Partway along a helix of our target, a carrier domain-containing protein from Actinomycetes, sits a glutamate that both chains of the starting antibody reach. The binder is an Fv, made of a heavy variable domain (VH) and a light one (VL). Every structure and binding effect described here is computed, not measured.

Target: MLLPHAQTLAQARSYVAALADQALTIEASSAYERVLLELDRVHGDDCPALDTDDLTDDRDILLTVASSAVEELENYGVDALSVELILAMIVDAHDLDIG

Starting design: VH: EVQLVQSGGGLVKPGGSLRLSCAASGITFRSRYMSWVRQAPGKGLEWVSVIRSVRNILYADSVKGRFTISRDNSKNTLYLQMNSLRAEDTAVYYCARGDRNIPPSINLAYWGQGTLVTVSS VL: DIQMTQSPSSLSASVGDRVTITCRASQSVGIFLNWYQQKPGKAPKLLIYAASNLLSGVPSRFSGSGSETEFTLTISSLHPDDFATYYCQQILYFKPSTFGQGTKVEIK

Predicted structure:
């Protein structure tokens, strides 16, 4: 995996993990954790470590960064259907959290 | 070159309906996000709606429940179905589309020429 | 909803002047703020994205700064071509976007 791809994946995983950590309910937290699992499934065993330290706690910023990073993965060869599924899962997790 | 060509404007009575269309063409790094922005005569810009997919749509409160954004990917065309129109909906309506290389890609890098909608008895 | 307040609403300046336009958000938007230029009868044109990044082809006399709730668009030396109305816009993935009310720049 090229360094820009790994950095983008690390950003996506870290920001989704922060969303899971601050989710208002167990149901919403689990929905965000399923997003992490799907990101990992698509990339296999070559996943960067999570680092949620020093991330903002602002949900809207976390969501924007996470979603933008997931979308950018398509530039590194992640198939478009996987990207759209992951983005839809983020939307669904958000709806469970505050919808 | 990305071009956004709009159609479907015109004069309509209060309570009426219109559908706006925005057809995209050209080879670019276009974002999947497509947006509507309006501008009442002599006024500022007002964001109206954005779509990525049927599960990823946002509306301004002022149009929620009356306007429906949709897209036809096979025709590369964005639509705005406007129902229950009011005088305050009178504006030039712009479609806009993001550039995939400008983070976040929900940006408004490409704009149509605008189409006038006049709601008047 | 996130309210964006621009100041001033209008200004008059001479060619060569430094012009500063400010934009304040009612809550943090991080760096996710864009600046647009609009000339009469034309669609808006994106100048700056993510608070401080100039689009290709935008003159280097334009610059953006700020984060969170306070943002500034600066024209370091005003040109006749810069006569226009300028808008800020907050743009997040999961909240409705909003524009500032605009700042009309008139050149004496």

Numbering runs sequentially along each chain, not by an antibody scheme. Binder residues are marked VH or VL, and unmarked residues belong to the target. That glutamate, Glu71, starts out salt-bridged to VH Arg52 and hydrogen-bonded to VH Ser105 and VL Tyr93.

## Variant 1: VL 29 and 30

VL Val29Met and Gly30Leu enlarge two CDR-L1 residues that only graze Ile61. Predicted binding is weaker than that of the starting design, which stays. VL Leu30 now rests against Ile61, but VL Phe32 no longer does, so the new contact may simply displace a better one.

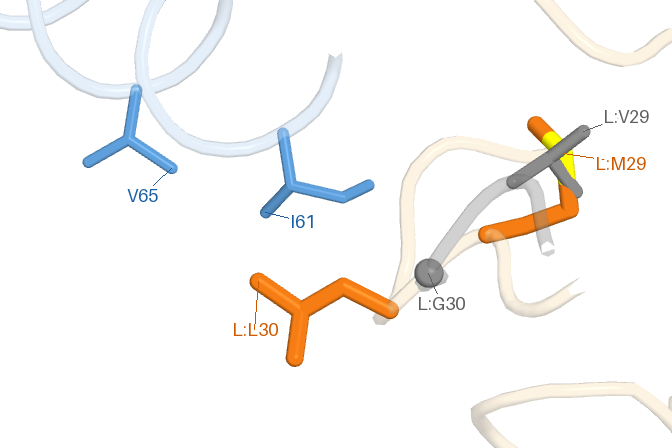
VL Gly30Leu and Val29Met near Ile61 and Val65, with old side chains gray, new ones orange and target residues blue. Here and below, any dashes link polar atoms that lie close in one sampled model; the text goes by what most predictions agree on, which may be fewer bonds.

## Variant 2: VH 32 and 105

VH Arg32Ala replaces a CDR-H1 arginine salt-bridged to Glu74 and Glu84, and VH Ser105Asp replaces the CDR-H3 serine bonded to Glu71. From what the model says, the pair likely diminishes binding greatly. No reliable pose emerges. Removing a positive charge and adding a negative one probably suits this acidic patch poorly.

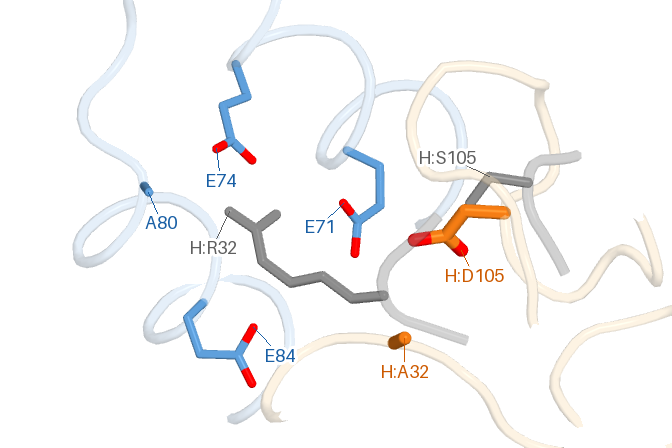
VH Ser105Asp and Arg32Ala with Glu71, Glu74 and Glu84.

## Variant 3: VL 92 and 93

VL Leu92Val and Tyr93His alter CDR-L3, where both old residues lie against Thr64. The tyrosine also contacts Ser67, Ser68 and Glu71. This is probably a far worse binder, and the model cannot place it with confidence. The smaller side chains may cover the helix too thinly.

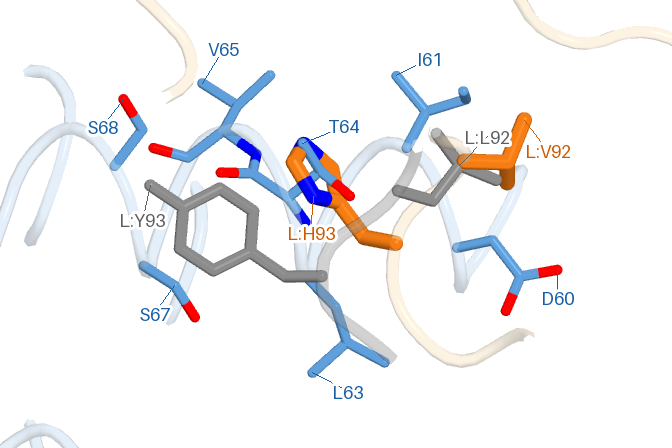
VL Tyr93His and Leu92Val, laid onto the earlier design's pose, near Thr64, Ser67 and Ser68.

## Variant 4: VH 106 and VL 94

VH Ile106Pro changes a CDR-H3 residue with no lasting target contact. VL Phe94Leu replaces a ring nestled against Leu63, Ile90, Val91 and His94. In the prediction, this variant outperforms the starting design, and both changes carry forward.

The proline packs against Thr64, while the leucine keeps only Val91 and His94. Elsewhere, VH Arg55 gains a salt bridge to Asp95 and VH Arg52 loses one to Glu84. Proline may help by stiffening the loop, though neither change is tested alone.

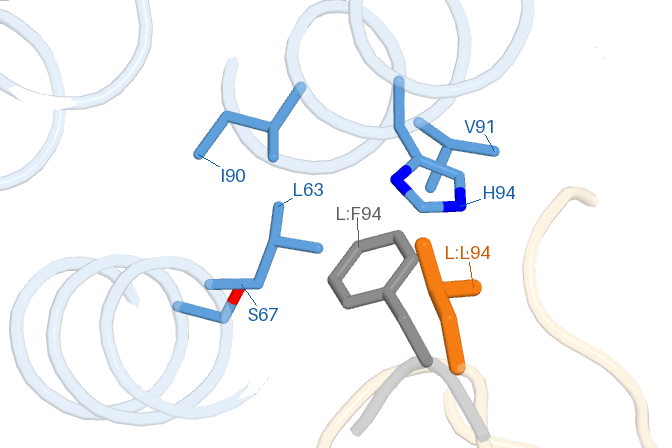
VL Phe94Leu among Leu63, Ile90, Val91 and His94.

## Variant 5: VH 52 and VL 95

VH Arg52Tyr, in CDR-H2, and VL Lys95His, in CDR-L3, replace the salt-bridge partners of Glu71 and Asp60. The variant is expected to bind much less tightly than the best design so far. Its pose is uncertain, plausibly because neither new side chain offers these acids a dependable positive charge.

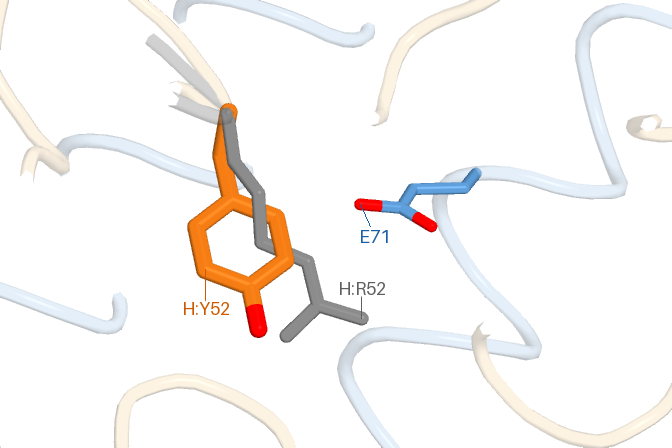
VH Arg52Tyr, laid onto the earlier design's pose, beside Glu71.

## Variant 6: VH 100 and 104, VL 94

In CDR-H3, VH Arg100Leu replaces an arginine touching Glu74 and Asn75, and VH Pro104Phe a proline skimming Gln11, Ser68 and Glu72. VL Leu94Phe restores the ring beside Val91 and His94. Computed binding is stronger than that of the best design so far, so all three are kept.

VH Phe104 spreads across Thr8, Gln11, Ala69 and Glu72. VH Leu100 retains a backbone hydrogen bond to Asn75, and VL Phe94 regains Leu63 and Ile90. The added packing plausibly outweighs the salt bridges lost at Glu71 and Asp95, but the credit cannot be divided.

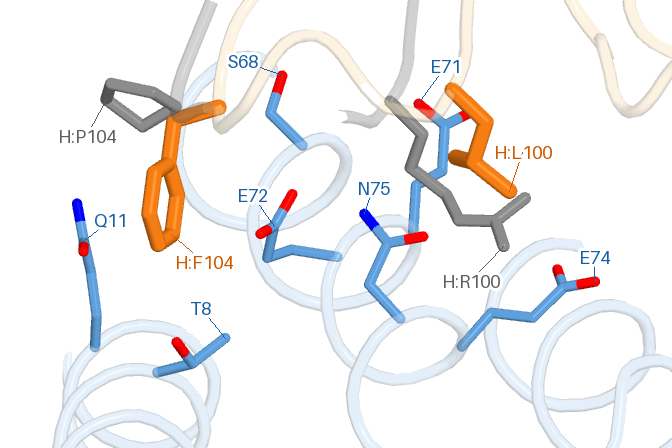
VH Pro104Phe and Arg100Leu with Thr8, Gln11, Glu72, Glu74 and Asn75.

## Variant 7: VH 30 and VL 93

VH Arg30Ser replaces a CDR-H1 arginine now bonded to Glu74 and Asn75. VL Tyr93Asn replaces the ring lying along Thr64, Ser67 and Glu71. The model suggests that the pair enhances binding, and both changes stay.

The serine makes no steady contact. VL Asn93, however, hydrogen-bonds to Ser67, Ser68 and the backbone of Thr64, and VH Arg52 recovers its bridge to Glu71. A short amide that both donates and accepts hydrogen bonds seems well matched to these small polar residues.

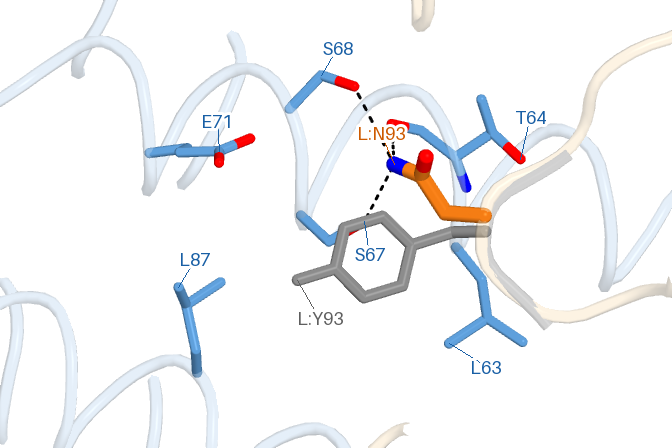
VL Tyr93Asn facing Thr64, Ser67, Ser68 and Glu71.

## Variant 8: VH 102 and VL 93

VH Ile102Tyr changes a residue that brushes Glu72, and VL Asn93Ile replaces the amide bonded to Thr64, Ser67 and Ser68. The prediction is a far worse binder. The tyrosine finds no stable partner, and VH Phe104 slips off Thr8 and Ala69. The isoleucine packs against the helix, but its side chain cannot hydrogen-bond, a likely part of the cost.

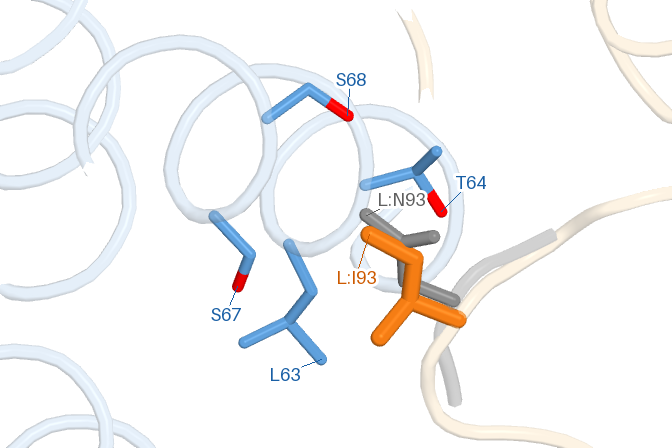
VL Asn93Ile beside Thr64, Ser67 and Ser68.

## Variant 9: VH 104 and VL 94

VH Phe104Tyr adds a hydroxyl to the ring on Thr8, Gln11, Ala69 and Glu72. VL Phe94Ile replaces the ring on Leu63, Val91 and His94. As modelled, the pair underperforms the best design so far by a wide margin. Without a trustworthy pose, contacts cannot tell us which change is responsible.

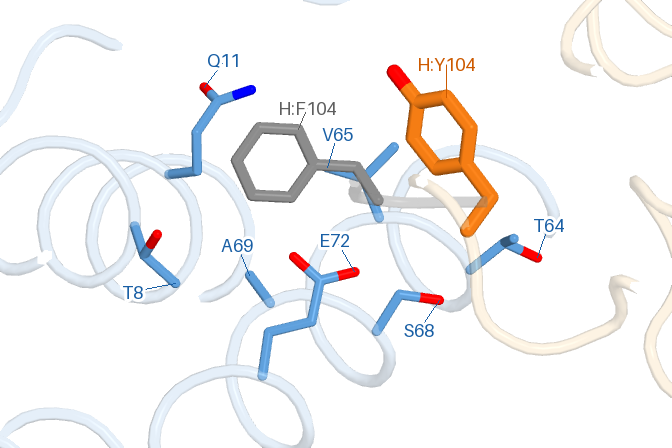
VH Phe104Tyr, laid onto the earlier design's pose, near Thr8, Gln11, Ala69 and Glu72.

## Variant 10: VH 31, 52 and 100

VH Ser31Asp, Arg52Ile and Leu100Gly all border Glu71. The serine grazes it, the arginine bridges to it, and the leucine covers it along with Glu72 and Asn75. This variant should, by the model, bind far less tightly. The aspartate and isoleucine hold no contact, and the glycine hardly reaches the target. Lost charge pairing and lost packing probably add up.

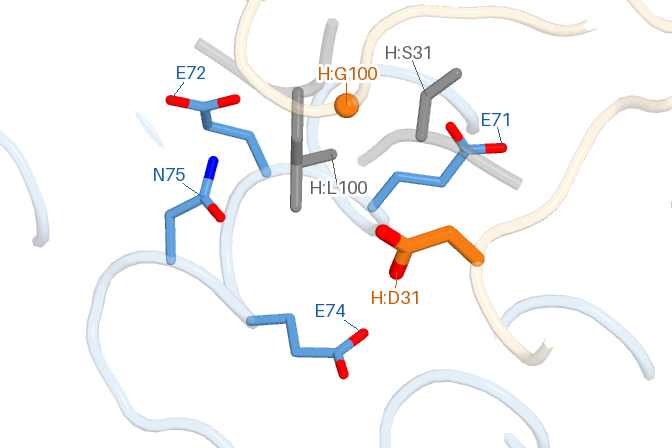
VH Leu100Gly and Ser31Asp with Glu71, Glu72, Glu74 and Asn75.

## Variant 11: VL 30 and 94

VL Gly30Asn adds a side chain at the edge of Ile61, while VL Phe94His swaps the ring touching Leu63, Val91 and His94. Predicted binding is much weaker than that of the best design so far, and the pose is unresolved. A polar ring may suit this largely hydrophobic patch badly, though the loop may also need its glycine.

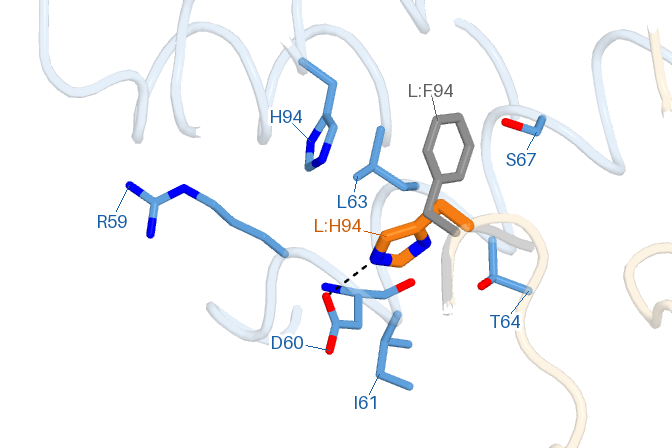
VL Phe94His near the target's Asp60, Leu63, Thr64 and His94.

## Variant 12: VH 29 and VL 93

VH Phe29Glu replaces a CDR-H1 ring in light contact with Asn75. VL Asn93Gln lengthens the amide bonded to Thr64, Ser67 and Ser68. According to the model, binding likely falls sharply.

The pose shifts, the new glutamate has no steady partner, and VH Arg52 loses Glu71. The glutamine still bonds to Ser68, but not to Ser67 or the Thr64 backbone, suggesting that length matters as well as chemistry.

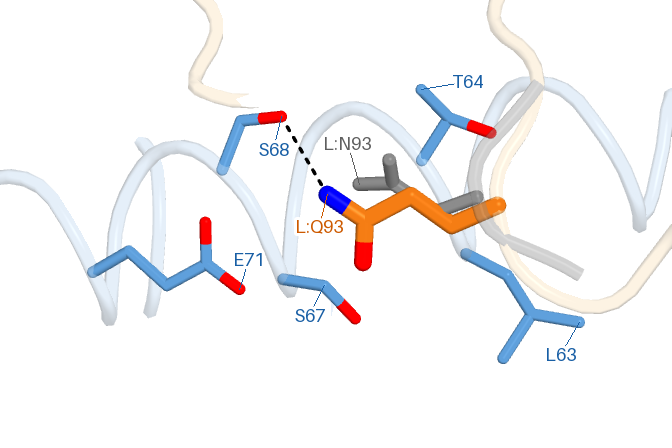
VL Asn93Gln with Thr64, Ser67, Ser68 and Glu71.

## Variant 13: VH 104 and VL 93

VH Phe104Tyr returns at the patch around Thr8 and Glu72, now with VL Asn93Gly opposite Thr64, Ser67 and Ser68. The model marks this as probably a much poorer binder. The tyrosine preserves the phenylalanine's contacts, whereas the glycine keeps only its backbone bond to Thr64. That points toward the missing amide, without clearing the tyrosine.

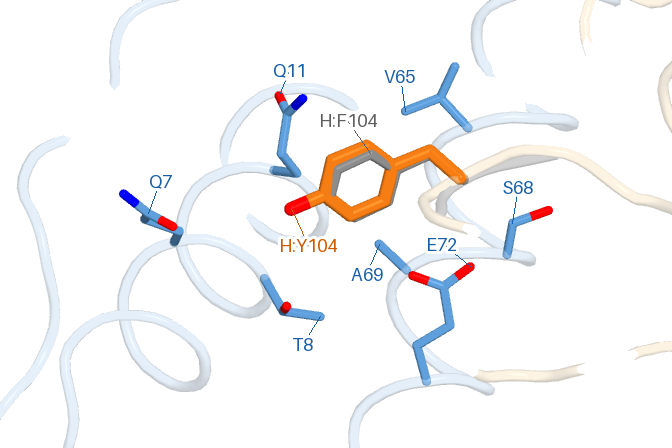
VH Phe104Tyr against Thr8, Gln11, Ala69 and Glu72.

## Variant 14: VH 32 and 100

VH Arg32Ser replaces an arginine that bridges to Glu74 and Glu84 and lies on Glu71 and Leu87. VH Leu100Tyr enlarges the residue over Glu71, Glu72 and Asn75. The pair is computed to underperform the best design so far. The tyrosine keeps most of the leucine's contacts, but the serine holds none, making the lost arginine the likelier cause.

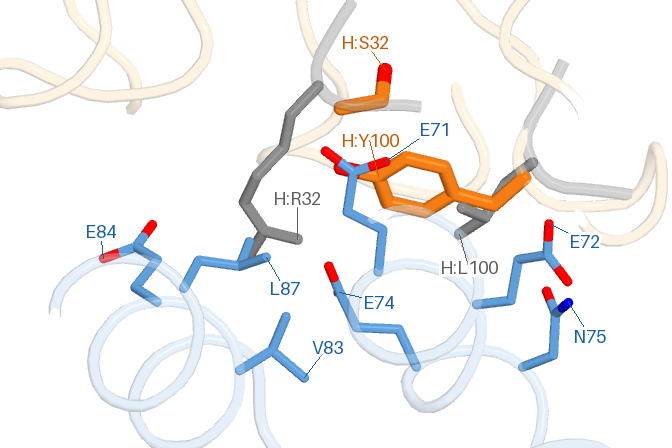
VH Leu100Tyr and Arg32Ser with Glu71, Glu72, Glu74, Glu84 and Leu87.

## Variant 15: VH 53 and 55, VL 93

In CDR-H2, VH Ser53Gln changes a residue just touching Glu84, and VH Arg55Phe one that lies on Ala88 and bridges to Asp92. VL Asn93Gly again removes the amide facing Thr64, Ser67 and Ser68. The variant is expected to bind far less tightly.

The antibody shifts, and the glycine has no lasting contact. The glutamine only skims Glu84 and Leu87, while the phenylalanine keeps Ala88 but cannot pair with Asp92. Losing polar anchors on both chains may explain the drop.

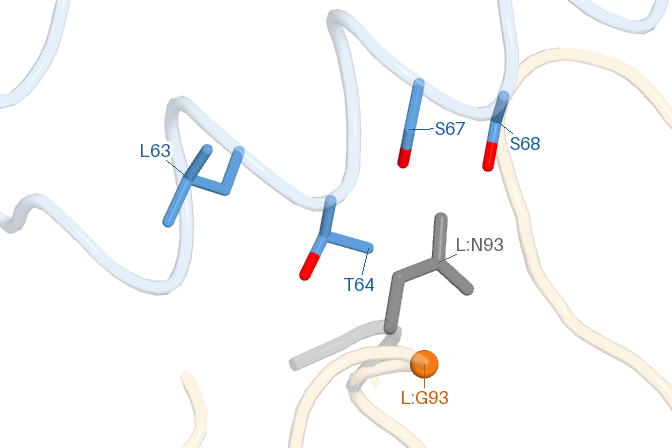
VL Asn93Gly opposite Thr64, Ser67 and Ser68.

## Variant 16: VH 100 and VL 32

VH Leu100Met alters the contact with Glu71, Glu72 and Asn75. VL Phe32Leu replaces the CDR-L1 ring covering Ile61, Thr64 and Val65. Modelled binding is weaker than that of the best design so far. The methionine packs against Glu74 instead, the new leucine misses Val65, and VL Asn93 loses its bonds to Ser68 and the Thr64 backbone. Altered packing may unsettle the nearby hydrogen bonds.

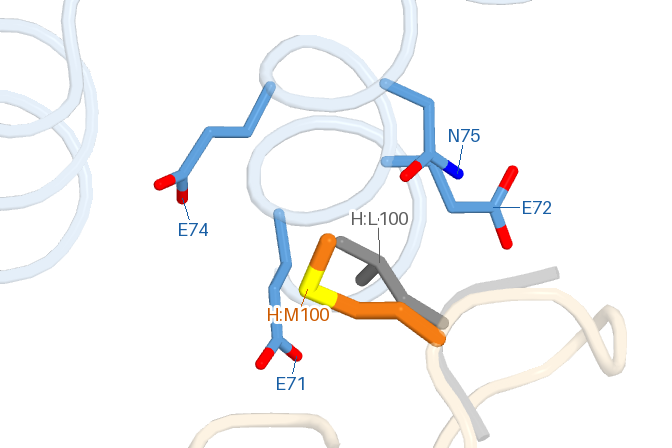
VH Leu100Met near Glu71, Glu72, Glu74 and Asn75.

## Variant 17: VL 32 and 93

VL Phe32Tyr adds a hydroxyl to the ring on Ile61, Thr64 and Val65, and VL Asn93Val replaces the partner of Thr64, Ser67 and Ser68. From what the model says, the pair likely diminishes binding. The tyrosine packs as before. The valine touches Thr64 and Ser67 but lacks the amide's hydrogen bonds, which probably accounts for the loss.

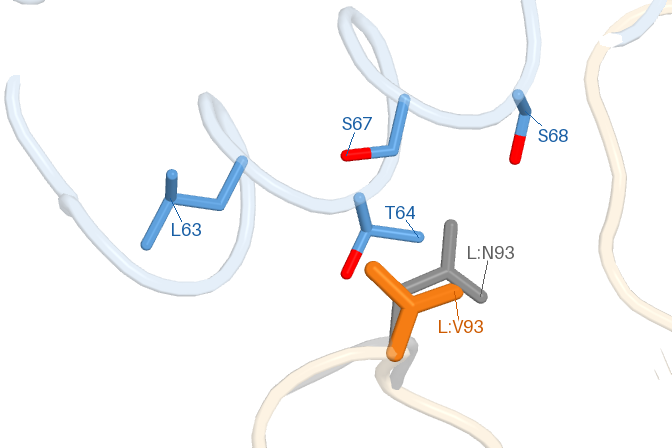
VL Asn93Val beside Thr64, Ser67 and Ser68.

## What this target wants

The best design overall is variant 7, predicted to bind far better than the start and with a confidently modelled interface. It carries VH Arg30Ser, Arg100Leu, Pro104Phe and Ile106Pro, plus VL Tyr93Asn.

Final design: VH: EVQLVQSGGGLVKPGGSLRLSCAASGITFSSRYMSWVRQAPGKGLEWVSVIRSVRNILYADSVKGRFTISRDNSKNTLYLQMNSLRAEDTAVYYCARGDLNIPFSPNLAYWGQGTLVTVSS VL: DIQMTQSPSSLSASVGDRVTITCRASQSVGIFLNWYQQKPGKAPKLLIYAASNLLSGVPSRFSGSGSETEFTLTISSLHPDDFATYYCQQILNFKPSTFGQGTKVEIK

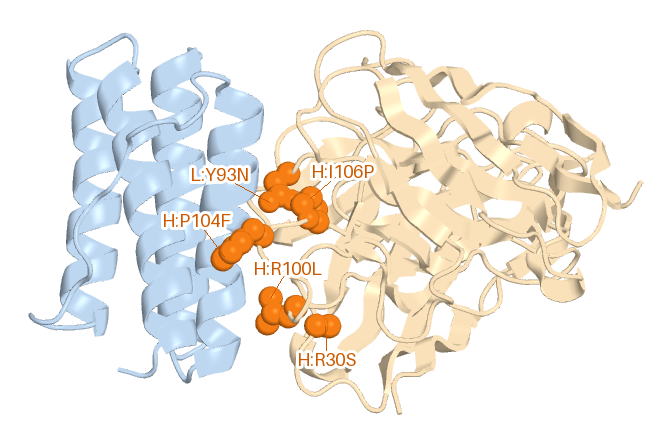
The final complex, with the target pale blue, the binder pale orange and side chains that differ from the start as orange spheres.

Because changes always come in groups, preferences at single positions are inferences. The predictions favor positive charges aimed at particular acids: VH Arg32 at Glu74 and Glu84, VH Arg52 at Glu71, VH Arg55 at Asp92 and VL Lys95 at Asp60. Not every arginine is needed, since those at VH 30 and 100 disappear as the design improves.

They also favor nonpolar packing, from leucine at VH 100, proline at VH 106 and phenylalanine at VH 104, VL 32 and VL 94. At VL 93 they favor asparagine, whose short amide reaches Thr64, Ser67 and Ser68.

The predictions argue against stripping out the paired positive charges, adding acids near the target's glutamates, or making VL 93 greasy, longer or bare.